# Nanobody edits against a VOC domain-containing protein

The target was a VOC domain-containing protein.

Target sequence: MNTHEKLNYVEFGARDLAATKAFFSQAFGWTFIDYGPDYTAFDNEGLDGGIYRSELCSRSEQGSALLIFYSDNLLATQTKVEQAGGDLIRPIFDFPGGCRFHFTEPSGNEFAVWSEDRGAG

Starting nanobody, numbered sequentially along the chain: EVQLVESGGGLVQPGRSLTLSCAASGFTVSDYPMGWYRQAPGKQRELVAAIIIWHLNYADSVKGRFTISRDNAKNSIYLQMNSLRPEDTALYYCARLPFRRSDGDPVWGQGTQVTVSS

The two are predicted to dock like this:
């Protein structure tokens, strides 16, 4: 649903579009609409978005916006991310509102997942 | 009723150019991803070029030779095909593509034949 002057769509690049798609499908159950080999789109994942072929990737240390998932069970989500081929670049740590971890997917884009608590506790 | 009508196909010699046109009715072309696909005898239909709202995307075999464009005033899309090769011989289809999963399946035109031969 398009709402006037609200954030509506996200895009990020991936040097290996097939590997990035496989990661999000395996880790988070994403499904895609392909527009040829250089662009794919996803919807109904909190925001709609697109992934385009690019040698550049998103890292918060380089000034890119950090995209953050929510999870009810942070430890289980961390395991799913690792099993899908993600790299944990910052293990679970606490902050005043809960806890989170950061990871990169196969094309090197950084994301985070947060929760109110660590899950098993 | 959603309709897509292609025109501009024909028989041309290698190295020549053609412009394909696709007139849309029943929807606004700028609201959907739009594409040109082609199907040669015995082959699967393949994407040739797409306008994904704000991105252009081309098959590798046509990059630098083909250009997709849109004219919102005429509610139409075009495919400019330069330096045509015999391998470009196919039935060319205009398509309205889904933007979201809820948009359903692509809508296809009837196709226009392009034949590149000496």
């Amino acid at each position: 649903m398009n709402t006037h002057e609200k954030l509506n769509y996200v895009e990020f690049g991936a040097r290996d579009l097939a590997a990035t798609k496989a990661f999000f499908s395996q880790a988070f159950g994403w499904t895609f609409i392909d527009y040829g080999p250089d662009y794919t789109a996803f919807d109904n994942e909190g925001l709609d978005g697109g992934i385009y072929r690019s040698e550049l990737c998103s890292r918060s240390e380089q000034g890119s916006a950090l995209l953050i998932f929510y999870s009810d069970n942070l430890l289980a989500t961390q395991t799913k991310v690792e099993q899908a081929g993600g790299d944990l670049i910052r293990p679970i740590f606490d902050f005043p509102g809960g806890c989170r971890f950061h990871f990169t997917e196969p094309s090197g884009n950084e994301f985070a997942v947060w929760s109110e608590d660590r899950g098993a506790g | 009723e959603v309709q897509l009508v292609e025109s501009g196909g024909g028989l041309v010699q290698p190295g020549r150019s053609l412009t394909l046109s696709c007139a849309a009715s029943g929807f606004t072309v700028s609201d959907y991803p739009m594409g040109w696909y082609r199907q040669a005898p015995g082959k699967q239909r393949e994407l040739v070029a797409a306008i994904i709202i704000w991105h252009l995307n081309y098959a590798d075999s046509v990059k630098g030779r083909f250009t997709i464009s849109r004219d919102n005033a005429k509610n139409s899309i075009y495919l400019q095909m330069n330096s045509l090769r015999p391998e470009d011989t196919a039935l060319y289809y205009c398509a309205r593509l889904p933007f979201r999963r809820s948009d359903g399946d692509p809508v296809w035109g009837q196709g226009t034949q392009v034949t590149v031969s000496s």

All structures and binding outcomes described here were computed, not measured.

## Trial 1: p.Leu97Asp

Leu97, in the binder's CDR3, lay against target Tyr35 and was changed to aspartate. The result was a predicted loss, and the starting design remained the parent. The variant could not be placed reliably on the target. A short, charged side chain probably made a poor substitute for leucine's nonpolar contact with the ring.

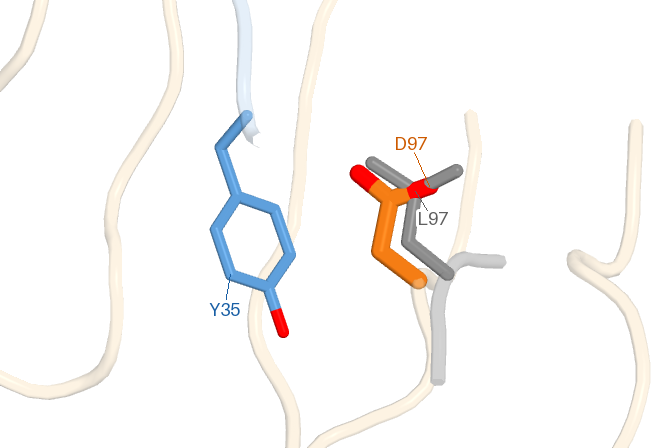
The site of p.Leu97Asp, with the old side chain in gray, the new one in orange and target Tyr35 in blue. Dashes in these pictures mark polar contacts in a single prediction; the description keeps to bonds found in a majority of the models.

## Trial 2: p.Arg100Lys

Lysine replaced CDR3 Arg100, which formed a hydrogen bond with target Asn2 and a salt bridge with target Asp48. Predicted affinity was essentially unchanged, so the parent was kept. Lys100 only grazed target Ile33, Asp43 and Asp48, and binder Arg101 stopped packing against Asp43. The specific bonds of Arg100 therefore seemed dispensable, at least with the positive charge preserved.

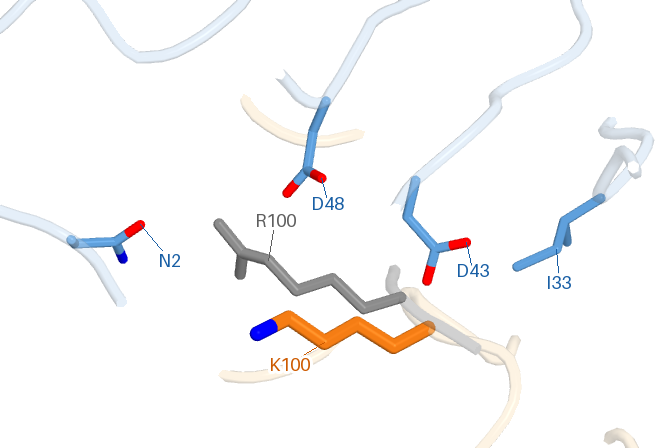
The edit p.Arg100Lys with target Asn2, Ile33, Asp43 and Asp48.

## Trial 3: p.Arg101Tyr

CDR3 Arg101 rested on target loop residues Thr31, Ile33 and Asp43, hydrogen-bonding to Thr31 and, through its own backbone, to Asp43. With tyrosine there, the design was expected to be a weaker binder and was dropped. No dependable binding pose emerged. A rigid, neutral ring may have been unable to follow arginine's path along this partly acidic patch.

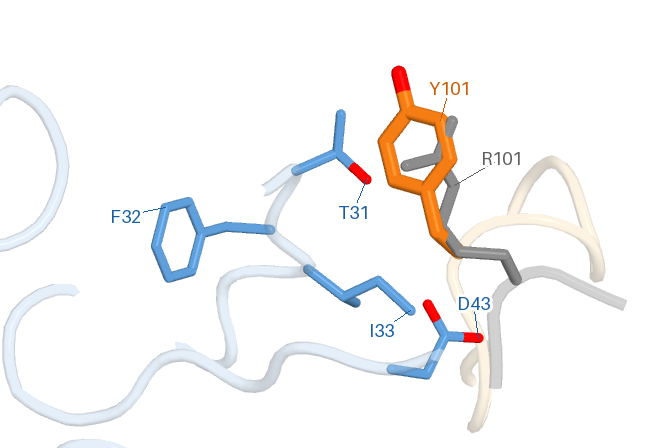
The edit p.Arg101Tyr beside target Thr31, Phe32, Ile33 and Asp43.

## Trial 4: p.Ile52Tyr

Ile52 in CDR2, which nestled against target Tyr35 and Tyr39, became tyrosine. Predicted affinity was far lower, and the parent stayed. The variant's position on the target was uncertain, so contacts offered no explanation. One possibility was that this aromatic patch had neither room nor a hydrogen-bond partner for the new hydroxyl.

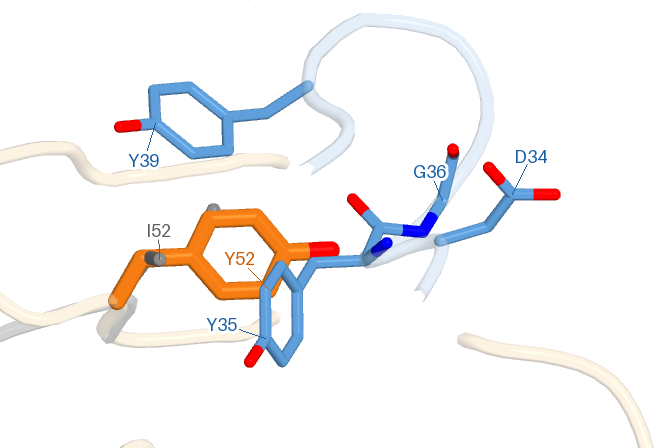
The p.Ile52Tyr variant overlaid on the parent's pose, with target Asp34, Tyr35, Gly36 and Tyr39.

## Trial 5: p.Ile52Phe

The same binder isoleucine, in contact with target Tyr35 and Tyr39, was next changed to phenylalanine. There was no clear predicted gain or loss, and the edit was not retained. Phe52 kept both contacts and reached target Tyr9. Binder Ala50 and Asn57 gained packing against target Tyr35, while binder His55 lost its packing against target Glu11. Since a ring was tolerated, tyrosine's hydroxyl was the likelier cause of the previous loss.

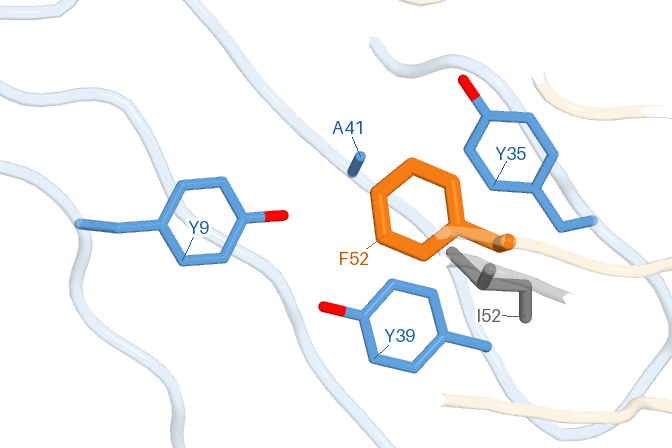
The edit p.Ile52Phe among target Tyr9, Tyr35, Tyr39 and Ala41.

## Trial 6: p.Ile52Leu

Leucine, an isomer with different branching, took the place of binder Ile52 against target Tyr35 and Tyr39. Predicted affinity held about level, leaving the parent in place. Leu52 touched both tyrosines, although CDR3 lost the packing of Phe99 and Arg101 against target Tyr9 and Asp43, respectively, and the bond from Arg100 to target Asn2. Position 52 appeared to accept several shapes, provided they were nonpolar.

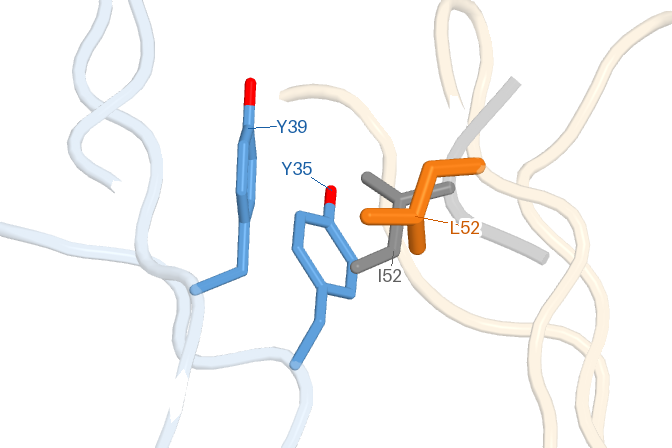
The edit p.Ile52Leu next to target Tyr35 and Tyr39.

## Trial 7: p.Phe99Ile

CDR3 Phe99, which leaned on Tyr9 in a target strand, was exchanged for isoleucine. This brought a predicted loss and was not carried forward. The modelled complex was too uncertain to assign new contacts. Isoleucine preserved hydrophobicity, so the reach or flat face of the ring was probably what mattered.

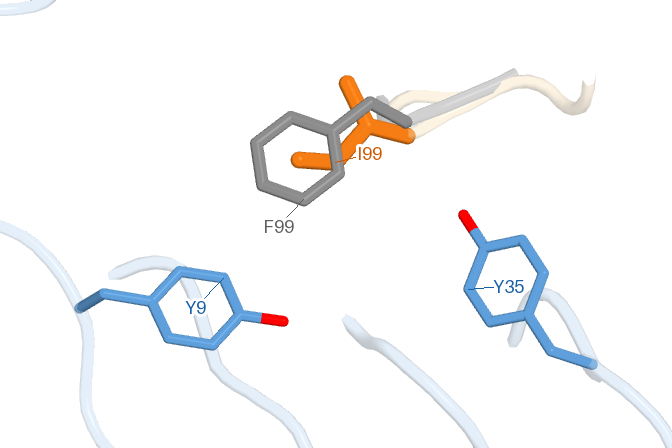
The edit p.Phe99Ile with target Tyr9 and Tyr35.

## Trial 8: p.Pro98Lys

Lysine was substituted for CDR3 Pro98, whose backbone formed a hydrogen bond with target Tyr35. The variant was expected to be a weaker binder than the parent and was set aside. It had no trustworthy docked arrangement. Proline restricts backbone motion, and it may have held CDR3 in a shape that presented this bond and the neighbouring side chains to the target.

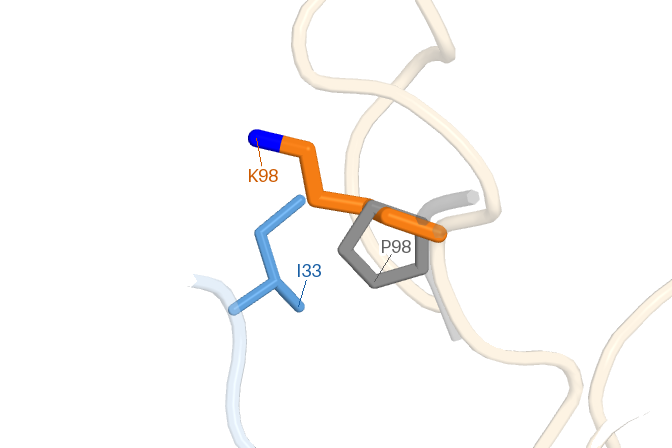
The edit p.Pro98Lys near target Ile33.

## Trial 9: p.Arg101Lys

Binder Arg101, which contacted target Thr31, Ile33 and Asp43, was changed to lysine. Predicted affinity was higher, and this variant became the parent. Lys101 preserved arginine's contacts, added hydrogen bonds to the backbones of target Thr31 and Asp43, and formed a salt bridge with Asp43. Its compact ammonium group probably fitted among these oxygens better than a broad guanidinium or a tyrosine ring, while its carbon chain still covered target Ile33.

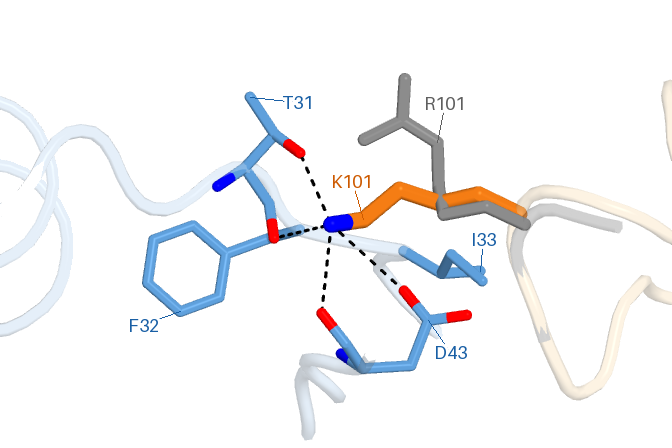
The edit p.Arg101Lys beside target Thr31, Phe32, Ile33 and Asp43.

## Trial 10: p.Pro98Ile

In the new parent, binder Pro98 touched target Ile33 as well as making its backbone bond to target Tyr35. Replacing it with isoleucine gave a large predicted loss, and the parent was kept. No binding mode could be assigned with confidence. With both a charged and a hydrophobic replacement disfavored, proline's control of the loop seemed more important than side-chain polarity.

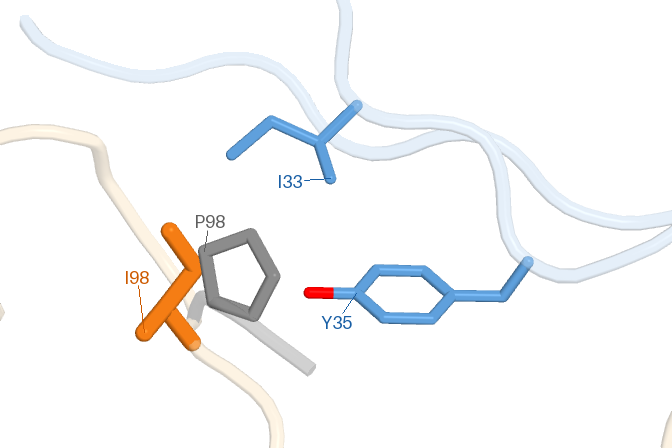
The edit p.Pro98Ile with target Ile33 and Tyr35.

## Trial 11: p.His55Lys

Lysine replaced CDR2 His55, which hydrogen-bonded to target Glu11 and sat against both Glu11 and Tyr39. The variant was expected to bind about as well as the parent and was not adopted. Lys55 retained only the Tyr39 contact. Binder Trp54 also lost its hydrogen bond to Glu11, and binder Lys101 its bond to the target Asp43 backbone. The contacts did not explain why these losses cost so little.

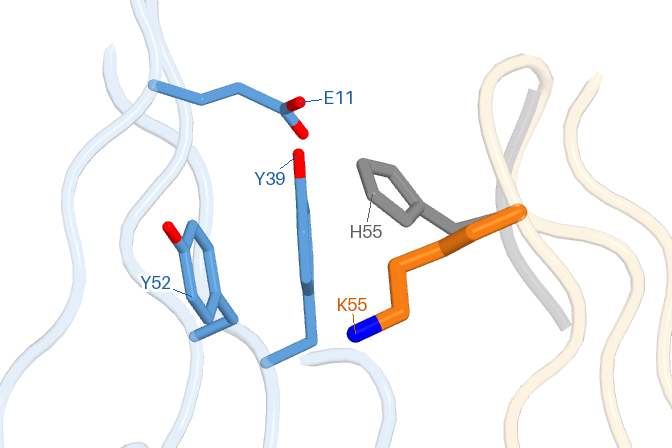
The edit p.His55Lys with target Glu11, Tyr39 and Tyr52.

## Trial 12: p.Trp54Glu

CDR2 Trp54 covered target strand residues Tyr9 and Glu11 and hydrogen-bonded to the latter. Changing it to glutamate produced a predicted gain, and the edit joined p.Arg101Lys in the parent.

Glu54 itself made no persistent contact with the target. Instead, binder Ala50, Ile53 and Asn57 gained packing against target Tyr35, Tyr9 and Asp38, respectively, and binder Asp60 no longer sat close to the similarly charged Asp38. Asn57 lost its bond to the Tyr35 backbone, and binder Pro98 its contact with target Ile33. Removing the bulky indole may have let CDR2 settle differently, with no evidence that glutamate in particular was needed.

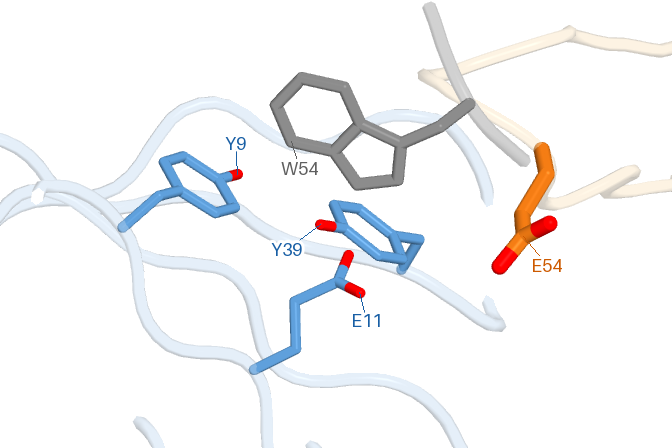
The edit p.Trp54Glu with target Tyr9, Glu11 and Tyr39.

## Trial 13: p.Tyr58Phe

This edit removed the hydroxyl from CDR2 Tyr58, which only brushed target Pro37. Predicted affinity was much the same, and the parent kept its tyrosine. Phe58 made the same glancing contact, suggesting that the hydroxyl contributed little at this edge of the interface.

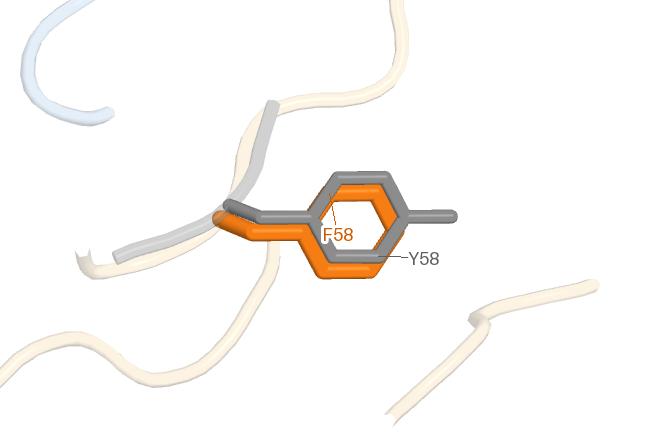
The edit p.Tyr58Phe, with no target residue near enough to be drawn.

## Trial 14: p.Arg100Met

Binder Arg100, which by now rested against target Asp43, was changed to methionine. A predicted loss followed, so arginine stayed. Met100 skimmed target Ile33, Asp43 and Asp48, just as lysine had in an earlier parent. Because lysine had been tolerated, the likely difference was charge: a positive side chain could attract the two aspartates even without a fixed salt bridge.

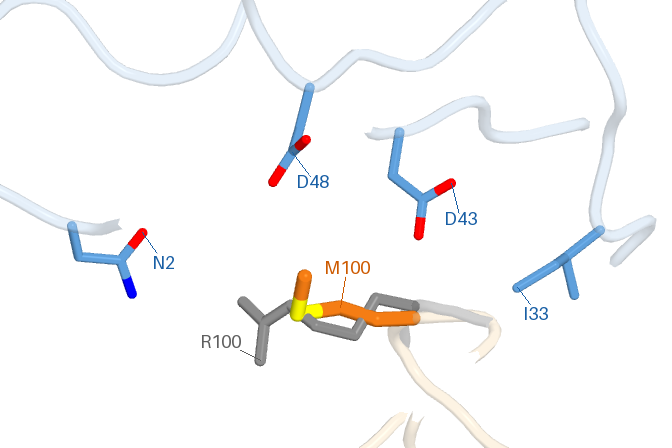
The edit p.Arg100Met with target Asn2, Ile33, Asp43 and Asp48.

## Trial 15: p.Asn57Ser

CDR2 Asn57, which touched target Asp38 and hydrogen-bonded to the backbone of target Tyr39, was shortened to serine. The variant was expected to be a stronger binder and became the parent. Ser57 kept the Asp38 contact and bonded to the backbones of target Tyr35 and Asp38. The backbone of binder Tyr58 gained a bond to Asp38, and binder Leu47 took over from Ala50 in packing against Tyr35. The smaller polar side chain probably let this target loop fit more closely against the nanobody.

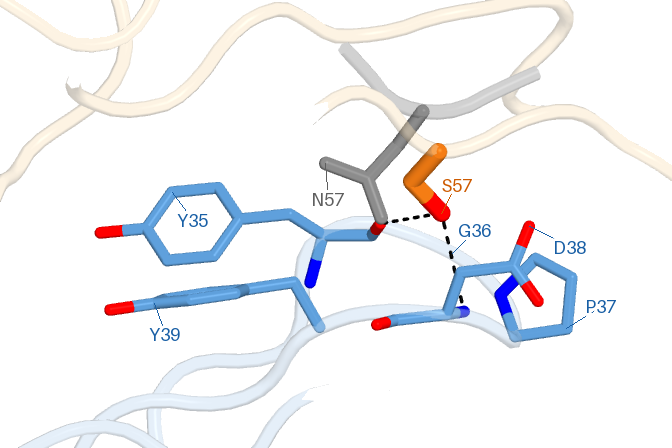
The edit p.Asn57Ser along target Tyr35, Gly36, Pro37, Asp38 and Tyr39.

## Trial 16: p.Ser57Arg

Arginine replaced binder Ser57, the hydrogen-bond partner of the target backbone at Tyr35 and Asp38. Predicted affinity was far lower, and the edit was discarded. Arg57 contacted only target Tyr39. Target Asp38 lost its bond with binder Tyr58 and its salt bridge with binder Lys63, and again lay near binder Asp60. Binder Leu47 also left Tyr35, although His55 gained packing against target Glu11. The long side chain likely displaced the loop, outweighing any attraction to Asp38.

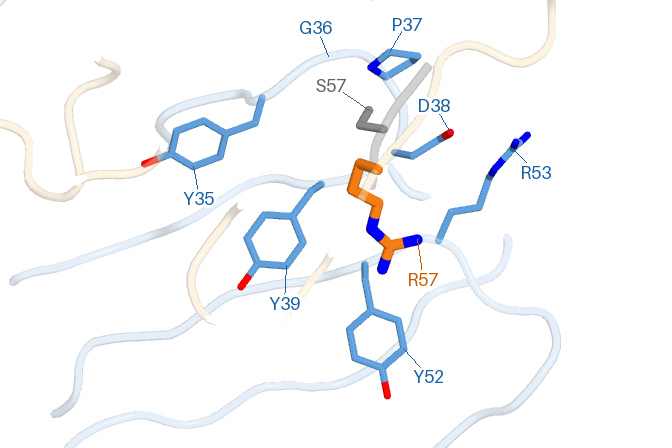
The edit p.Ser57Arg with target Tyr35, Gly36, Pro37, Asp38, Tyr39, Tyr52 and Arg53.

## The final design

The best design came from trial 15 and carried p.Trp54Glu, p.Asn57Ser and p.Arg101Lys. Together they gave a large predicted gain over the starting nanobody, with an interface modelled at moderate confidence.

Final sequence: EVQLVESGGGLVQPGRSLTLSCAASGFTVSDYPMGWYRQAPGKQRELVAAIIIEHLSYADSVKGRFTISRDNAKNSIYLQMNSLRPEDTALYYCARLPFRKSDGDPVWGQGTQVTVSS

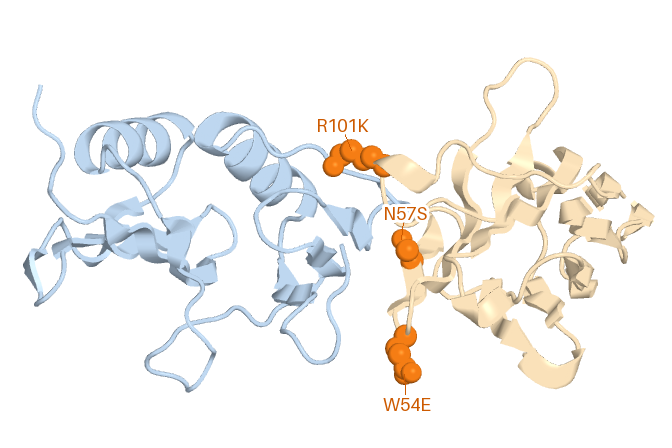
The whole final complex, with the target in pale blue, the binder in pale orange and the side chains that differ from the start as orange spheres.

## What this target wanted from a binder

The predictions favored nonpolar contact with the target's tyrosines. Binder Pro33, Leu47, Ile52 and Leu97 gathered around target Tyr35, with Ile52 also meeting target Tyr39 and Phe99 meeting target Tyr9. Binder position 52 accepted isoleucine, leucine or phenylalanine, while 99 preferred its aromatic ring and 98 its proline.

Around these contacts, the predictions favored closely fitting polar groups on the binder: serine at 57 for the target loop from Tyr35 to Asp38, lysine at 101 for target Thr31 and Asp43, and a positive charge at 100. Framework Lys63 paired with target Asp38, and binder His55 with target Glu11, although lysine was tolerated at 55. At binder position 54, a glutamate without lasting contacts was preferred to a tryptophan that touched the target.

The binder substitutions to avoid, by these predictions, were tyrosine at 52 or 101, arginine at 57, aspartate at 97, lysine or isoleucine at 98, isoleucine at 99 and methionine at 100. The largest predicted losses came from p.Ile52Tyr, p.Ser57Arg and p.Pro98Ile.